# Designing a minibinder against a hemerythrin-like protein

This site asks one small protein to match two kinds of surface: helices that mix greasy patches with acidic side chains, and an extended N-terminal strand that offers backbone hydrogen bonds. The target is a hemerythrin-like domain-containing protein from a Planctomycetaceae bacterium. All structures and binding outcomes here are predictions from modelled interfaces, not measurements.

Target sequence: MLIQTRTVTVNSAFLEEIKLLNQELWKLLETLSLECTQRLADQESCTCFCIKLTRLRDQLTTHFSLEEAFGYLDGSIGIAPRLSDRADRLRLEHAELAERIAALVDFAWTLNDRQRLKQGFRGVVREFDGFHAQLRSHERKEQMLILQAYGDDIGCGD

Starting binder: SRFFKQKIIYIARFLVRVARRQIKKNPKKFEEIAKKLDKLAEKTAALDVDNPEDTKIKLIEKLLDVLVEIGKINGEDVTFTFKIPRE

Here is the predicted structure of the unmutated complex.
Amino acid sequence: MLIQTRTVTVNSAFLEEIKLLNQELWKLLETLSLECTQRLADQESCTCFCIKLTRLRDQLTTHFSLEEAFGYLDGSIGIAPRLSDRADRLRLEHAELAERIAALVDFAWTLNDRQRLKQGFRGVVREFDGFHAQLRSHERKEQMLILQAYGDDIGCGD
Amino acid sequence: SRFFKQKIIYIARFLVRVARRQIKKNPKKFEEIAKKLDKLAEKTAALDVDNPEDTKIKLIEKLLDVLVEIGKINGEDVTFTFKIPRE
């Protein structure tokens, strides 16, 4: 495997855009989670739900791609090499989650194109809830990894 | 997997977002760069997961060149390693 690297001038614009992208992602996730607790009133609402779900797929895939490209997990390994196996497993989870949301998007659109999303919505909600729980678990593991990497550098009597 | 092929496309789209936001903040300052970016943005929008990997990587390199140029004009010099993972 060949890894290509390049020096990039990183400025506040990168950090601002990453922050905005993350805010968009989590707000969209909240919006969809709330809509999953409600019924879909009409066909317009069904199509709007599918469009939002598609946006979630795209935003999440971008989020994972940026984490991997900018070495966010690799930075933790550089500080604490003992964590490399956990970082590798977290990267594998990116592919699993990306494939899961893509499948859910396809499922929802298949139902919507047949004008059956309203009737099949409980199945879509069930899969969304499973995906959402998996995503939350993934994020907790990422946060724990980062805290352990940087926590080991803090001299708190250890 | 399809996620590996998609990563490069999503990275390219992100780079376009960053550059466009910078240009929007001061359009007169970046008129020449904006024209270059518009052409690269069109190529980015046309990317497909099945395009040759070299084509996608070359497009990312050109987008990074635009961001470096913007950084120089803004007087910013921040170094950061960019990795493109491969299967």

The 87-residue binder meets the target mainly through its first helix, its third helix and a C-terminal strand. Each step makes replacements in the current lead, initially the starting binder, and is compared with it.

## 1. S1→A + Y10→M + I11→E + V18→F

With S1→A + Y10→M + I11→E + V18→F in the binder, predicted affinity falls. The variant has no reliable pose, so only the old contacts offer clues. S1 hardly reaches the target, but in the first helix Y10 hydrogen-bonds to target D58 and lies against T61 and T62, I11 covers target A69, and V18 meets target A13, F14 and E17. Losing the phenol and putting charge on a nonpolar patch are both plausible costs.

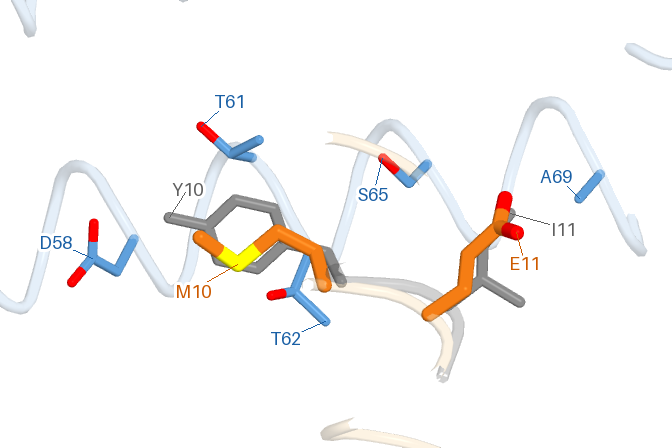
Y10→M and I11→E near target D58, T61, T62 and A69, with old side chains gray, new ones orange and target residues blue. Here and below, any dashes link polar atoms that lie close in one sampled model; only those that persist from model to model count as bonds in the text.

## 2. K7→W + L64→D + K83→Y + I84→L

The prediction is that K7→W + L64→D + K83→Y + I84→L greatly weakens binding. No dependable complex emerges. Binder K7 and K83 normally form salt bridges with target E68 and D74, respectively, which neutral aromatics cannot replace. Aspartate also seems ill suited to the third-helix site where L64 touches target R6 and V8.

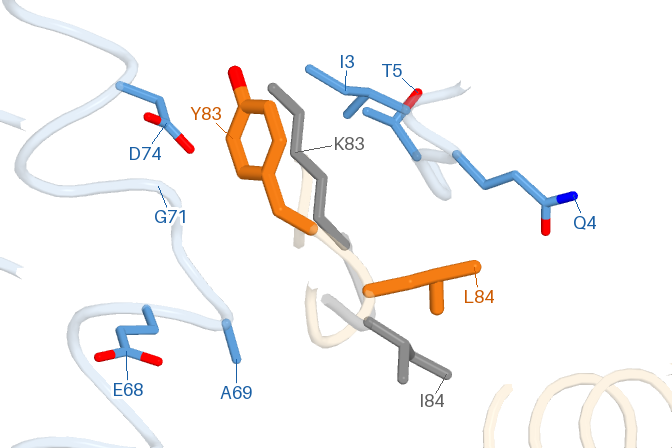
K83→Y and I84→L beside target I3, Q4, A69 and D74.

## 3. Y10→R + K25→I

Y10→R + K25→I, compared with the current lead, is predicted to reduce affinity sharply. The binder's placement becomes uncertain. Arginine could in principle pair with target D58, but it lacks tyrosine's ring for covering the neighbouring threonines. Isoleucine also forfeits binder K25's salt bridge to target E16, so either change could be responsible.

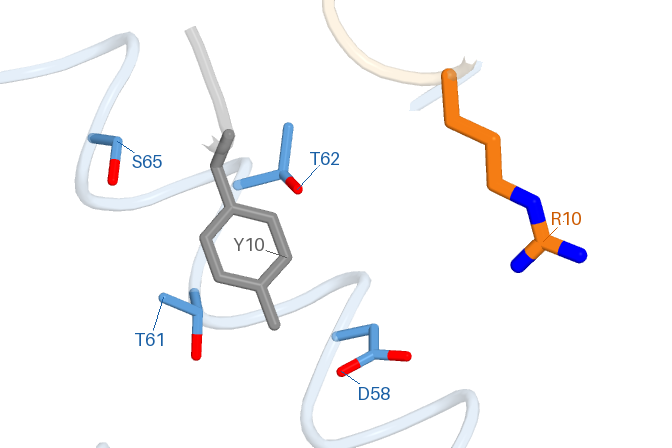
Y10→R near target D58, T61 and T62, with the variant laid onto the earlier pose.

## 4. E76→D + I84→L

When E76→D + I84→L goes in, predicted affinity holds. The shorter acid in the binder's loop only grazes target N11, and position 84 loses its backbone hydrogen bond to target Q4. New packing between binder I57 and target I3 may compensate. The current lead stays.

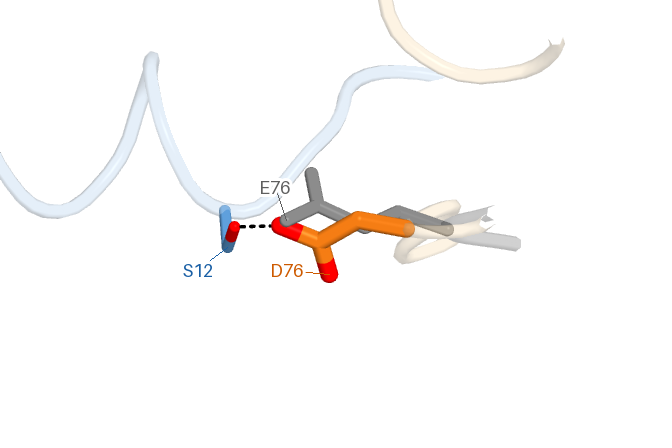
E76→D near target S12, with the old binder laid onto the new pose.

## 5. I11→V + F14→M + R21→M + K25→R

The expectation is that I11→V + F14→M + R21→M + K25→R weakens binding severely. With no trustworthy pose, the cause is open. Binder F14 normally nestles among target F14, E17, I18 and L66, where flexible methionine may fit less snugly than a ring. Valine shortens the reach toward target A69, and R21→M removes a salt bridge to target E17.

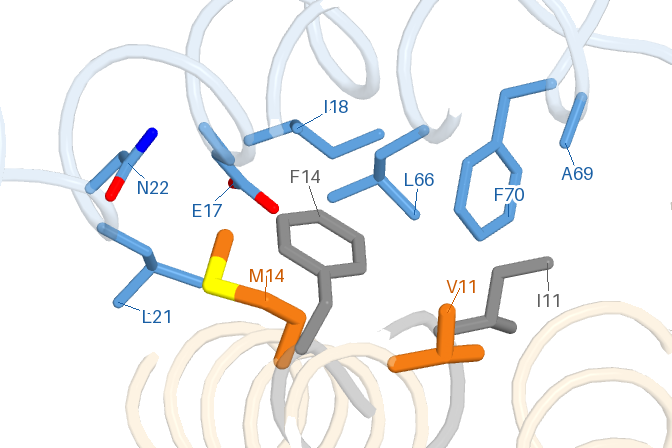
F14→M and I11→V near target E17, I18, L66 and A69.

## 6. I11→S + F14→Y

Relative to the current lead, I11→S + F14→Y is predicted to cost a great deal of affinity. The model cannot settle on a bound arrangement. Both replacements bring hydroxyls to largely nonpolar contacts, at target A69 and around target I18 and L66. Burying such groups without hydrogen-bond partners is a likely penalty.

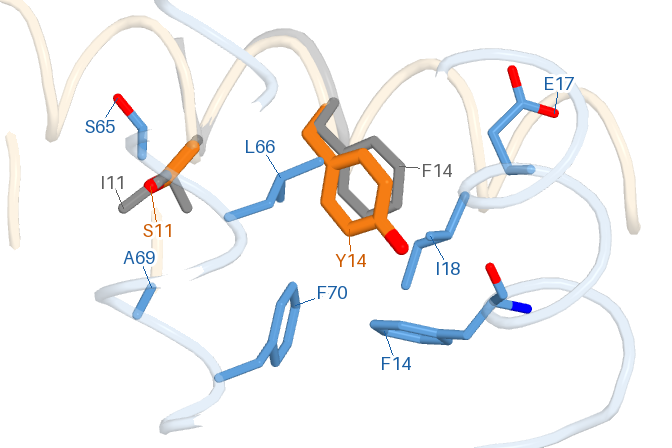
F14→Y and I11→S near target F14, I18, L66 and A69, with the variant laid onto the earlier pose.

## 7. K7→R + K83→R

With K7→R + K83→R, computed affinity stays about level. The arginines keep the salt bridges to target E68 and D74, suggesting that either basic side chain serves. Position 83 loses its contacts with target I3 and A69, while binder T79 gains a backbone hydrogen bond to target T9. Neither replacement is kept.

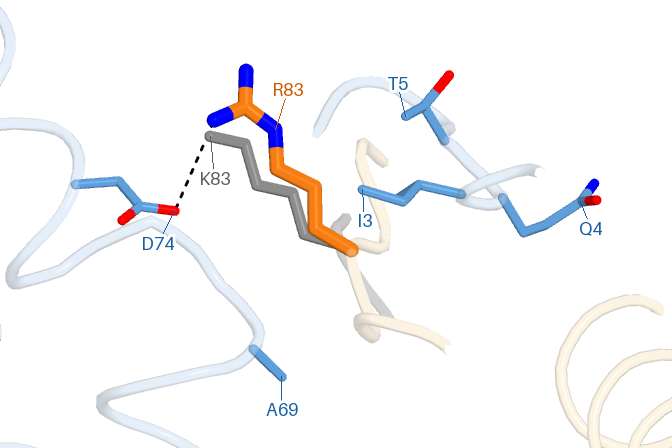
K83→R near target I3, A69 and D74.

## 8. F3→W + E76→D + F80→L + T81→E

The prediction is that F3→W + E76→D + F80→L + T81→E strengthens binding. In the first helix, W3 keeps phenylalanine's contacts with target T61, F64, H94, A95 and A98 and adds a hydrogen bond to E68, as an indole NH can. Binder D76 hydrogen-bonds to target S12.

On the binder's strand, L80 stays backbone-paired with target V8 while its packing shifts from V8 to target F14, and E81 rests against target T5. No single replacement can take the credit, and all four enter the current lead.

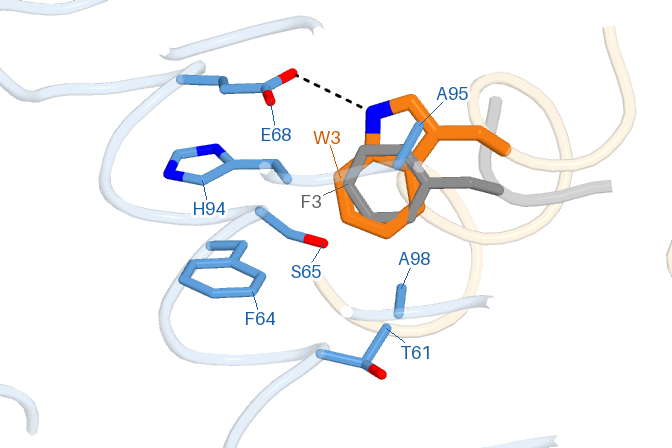
F3→W among target T61, F64, E68, H94, A95 and A98.

## 9. V78→I + P85→A

V78→I + P85→A, set against the current lead, is predicted to enhance affinity. Binder I78 retains the backbone hydrogen bond to target V10, and its longer side chain reaches target S12 and L15. Binder A85 touches target M1, where proline made no lasting contact. Fuller nonpolar coverage and a less constrained strand may both help. Both replacements are carried forward.

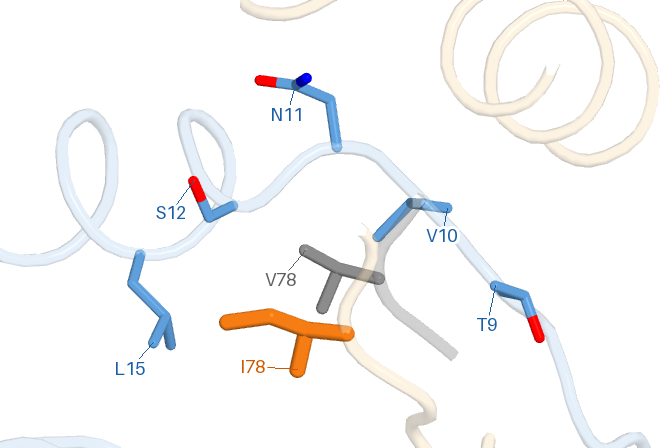
V78→I beside target V10, S12 and L15.

## 10. K7→R + Y10→E

When K7→R + Y10→E is introduced, predicted affinity drops steeply. No credible pose remains. Since K7→R was tolerated in step 7, suspicion falls on Y10→E, which removes the ring and places an acid beside target D58.

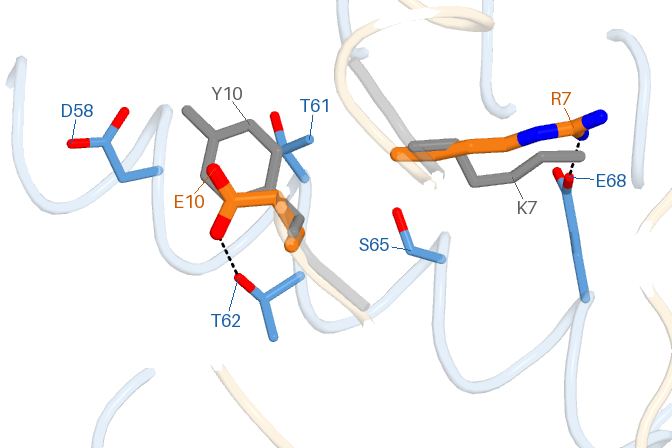
Y10→E and K7→R near target D58, T61, T62 and E68.

## 11. E61→I + I84→L

The expectation is that E61→I + I84→L greatly strengthens binding. In the third helix, position 61 trades polar contacts with target Q4 and R6, including the R6 salt bridge, for packing against both. Binder L84 now packs on target Q4 and makes backbone hydrogen bonds with I3 as well as Q4.

Nonpolar cover may suit this strand better than an exposed ion pair. I84→L brought no gain alongside E76→D in step 4, so the benefit may depend on I61 or on the intervening changes. Both replacements join the current lead.

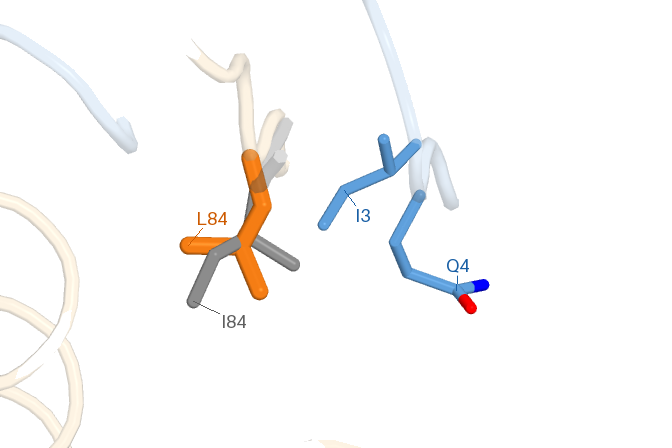
I84→L alongside target I3 and Q4.

## 12. K7→R + F14→I + D65→Q + L84→Y

Compared with the current lead, K7→R + F14→I + D65→Q + L84→Y is predicted to lower affinity substantially. The complex is not modelled with confidence. Isoleucine probably cannot fill binder F14's pocket, which now includes target L21 and T62. Glutamine gives up binder D65's salt bridge to target R6, and tyrosine adds bulk beside target Q4.

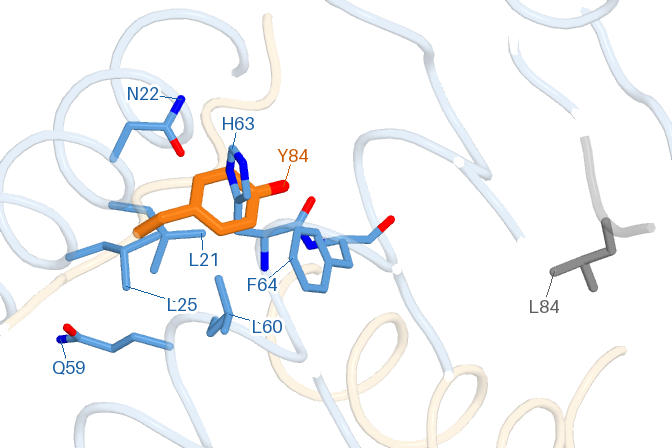
L84→Y with target L21, L25, Q59, L60 and H63, the variant laid onto the earlier pose.

## 13. K7→L + N74→S + G75→H + F82→V

With K7→L + N74→S + G75→H + F82→V, predicted affinity falls a long way. The binding mode is unresolved. Leucine cannot pair with target E68, and valine offers less surface than binder F82 to target A69 and F70. Histidine may also strain the loop where binder G75's backbone hydrogen-bonds to target N11.

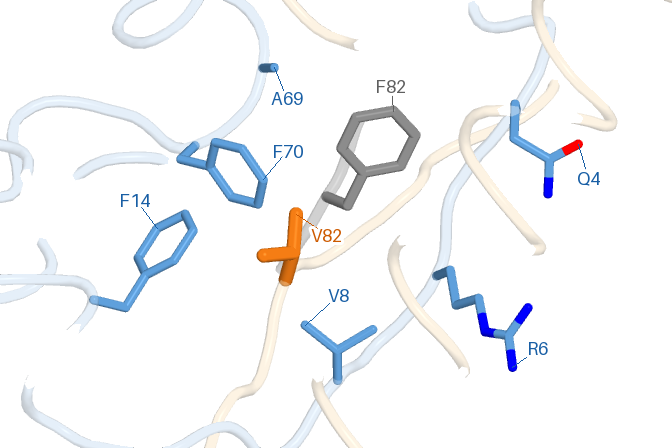
F82→V near target R6, V8, A69 and F70, with the variant laid onto the earlier pose.

## 14. K7→V + F82→A

The prediction is that K7→V + F82→A weakens binding drastically. Again there is no convincing pose. The salt bridge to target E68 and the ring against target A69 and F70 go together, as in step 13, so their costs cannot be separated.

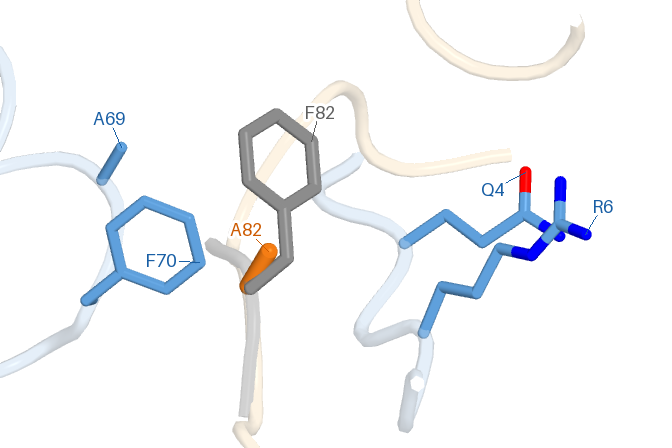
F82→A near target Q4, R6, A69 and F70.

## 15. K7→V + D77→V

K7→V + D77→V, relative to the current lead, is predicted to reduce affinity greatly. Here a pose survives. Binder V77 touches target T9 just as aspartate did, whereas V7 keeps target S65 but loses E68. Nearby, binder Y10 lets go of target D58. This points toward position 7, though the pair does not isolate it.

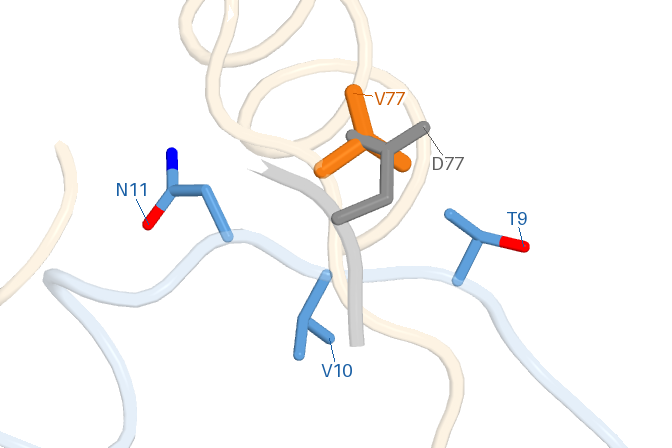
D77→V beside target T9, V10 and N11.

## 16. V18→K + E81→V

When V18→K + E81→V goes into the binder, predicted affinity plunges. The model finds no secure placement. Binder E81 only brushes the target, so V18→K is the likelier cause. Although target E17 is close, a long charged side chain may disrupt valine's compact fit against target F14.

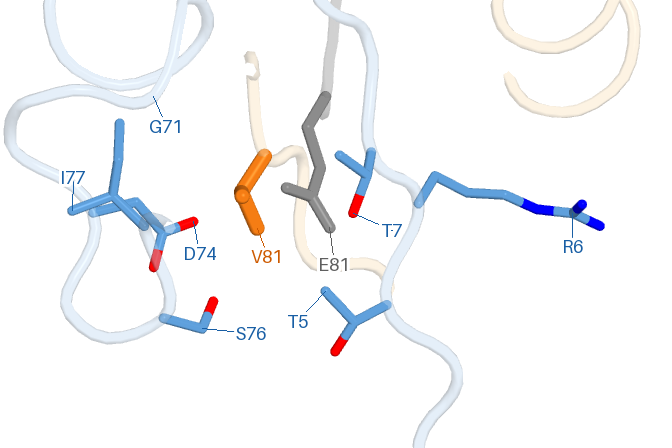
E81→V near target T5, R6, T7 and D74.

## The resulting design

The best design is the lead from step 11, carrying F3→W + E61→I + E76→D + V78→I + F80→L + T81→E + I84→L + P85→A. Its interface is confidently modelled, and it is predicted to bind far better than the starting binder.

Final binder: SRWFKQKIIYIARFLVRVARRQIKKNPKKFEEIAKKLDKLAEKTAALDVDNPEDTKIKLIIKLLDVLVEIGKINGDDITLEFKLARE

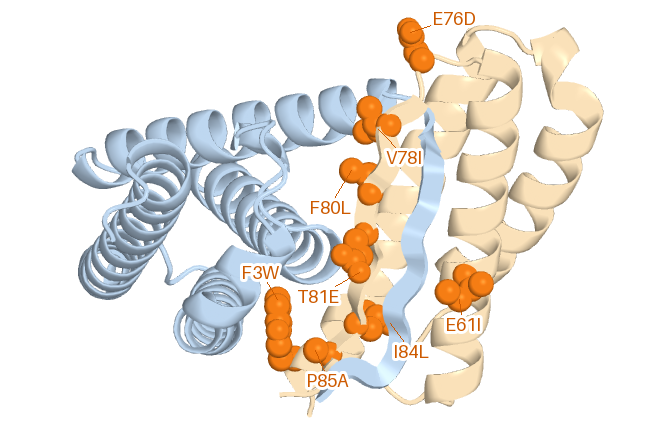
The whole final complex, with the target pale blue, the binder pale orange and side chains that differ from the start as orange spheres.

## What this target wants

Because replacements always came in groups, these preferences are inferences. On the binder's first helix, the predictions favor tryptophan at 3, lysine or arginine at 7 facing target E68, tyrosine at 10 against target D58, and phenylalanine at 14 in the hydrophobic pocket. Isoleucine at 11 and valine at 18 complete that face.

Along the target's N-terminal strand, they favor continuous backbone pairing supported by nonpolar binder side chains: I78, L80, F82, L84 and A85, with I61 and L64 from the third helix. Binder D76 supplies hydrogen bonding to target S12, and D65 pairs with target R6.

The predictions disfavor removing the positive charge at binder position 7, replacing Y10 or F14, shrinking F82, and putting polar or charged groups at 11, 18 or 64.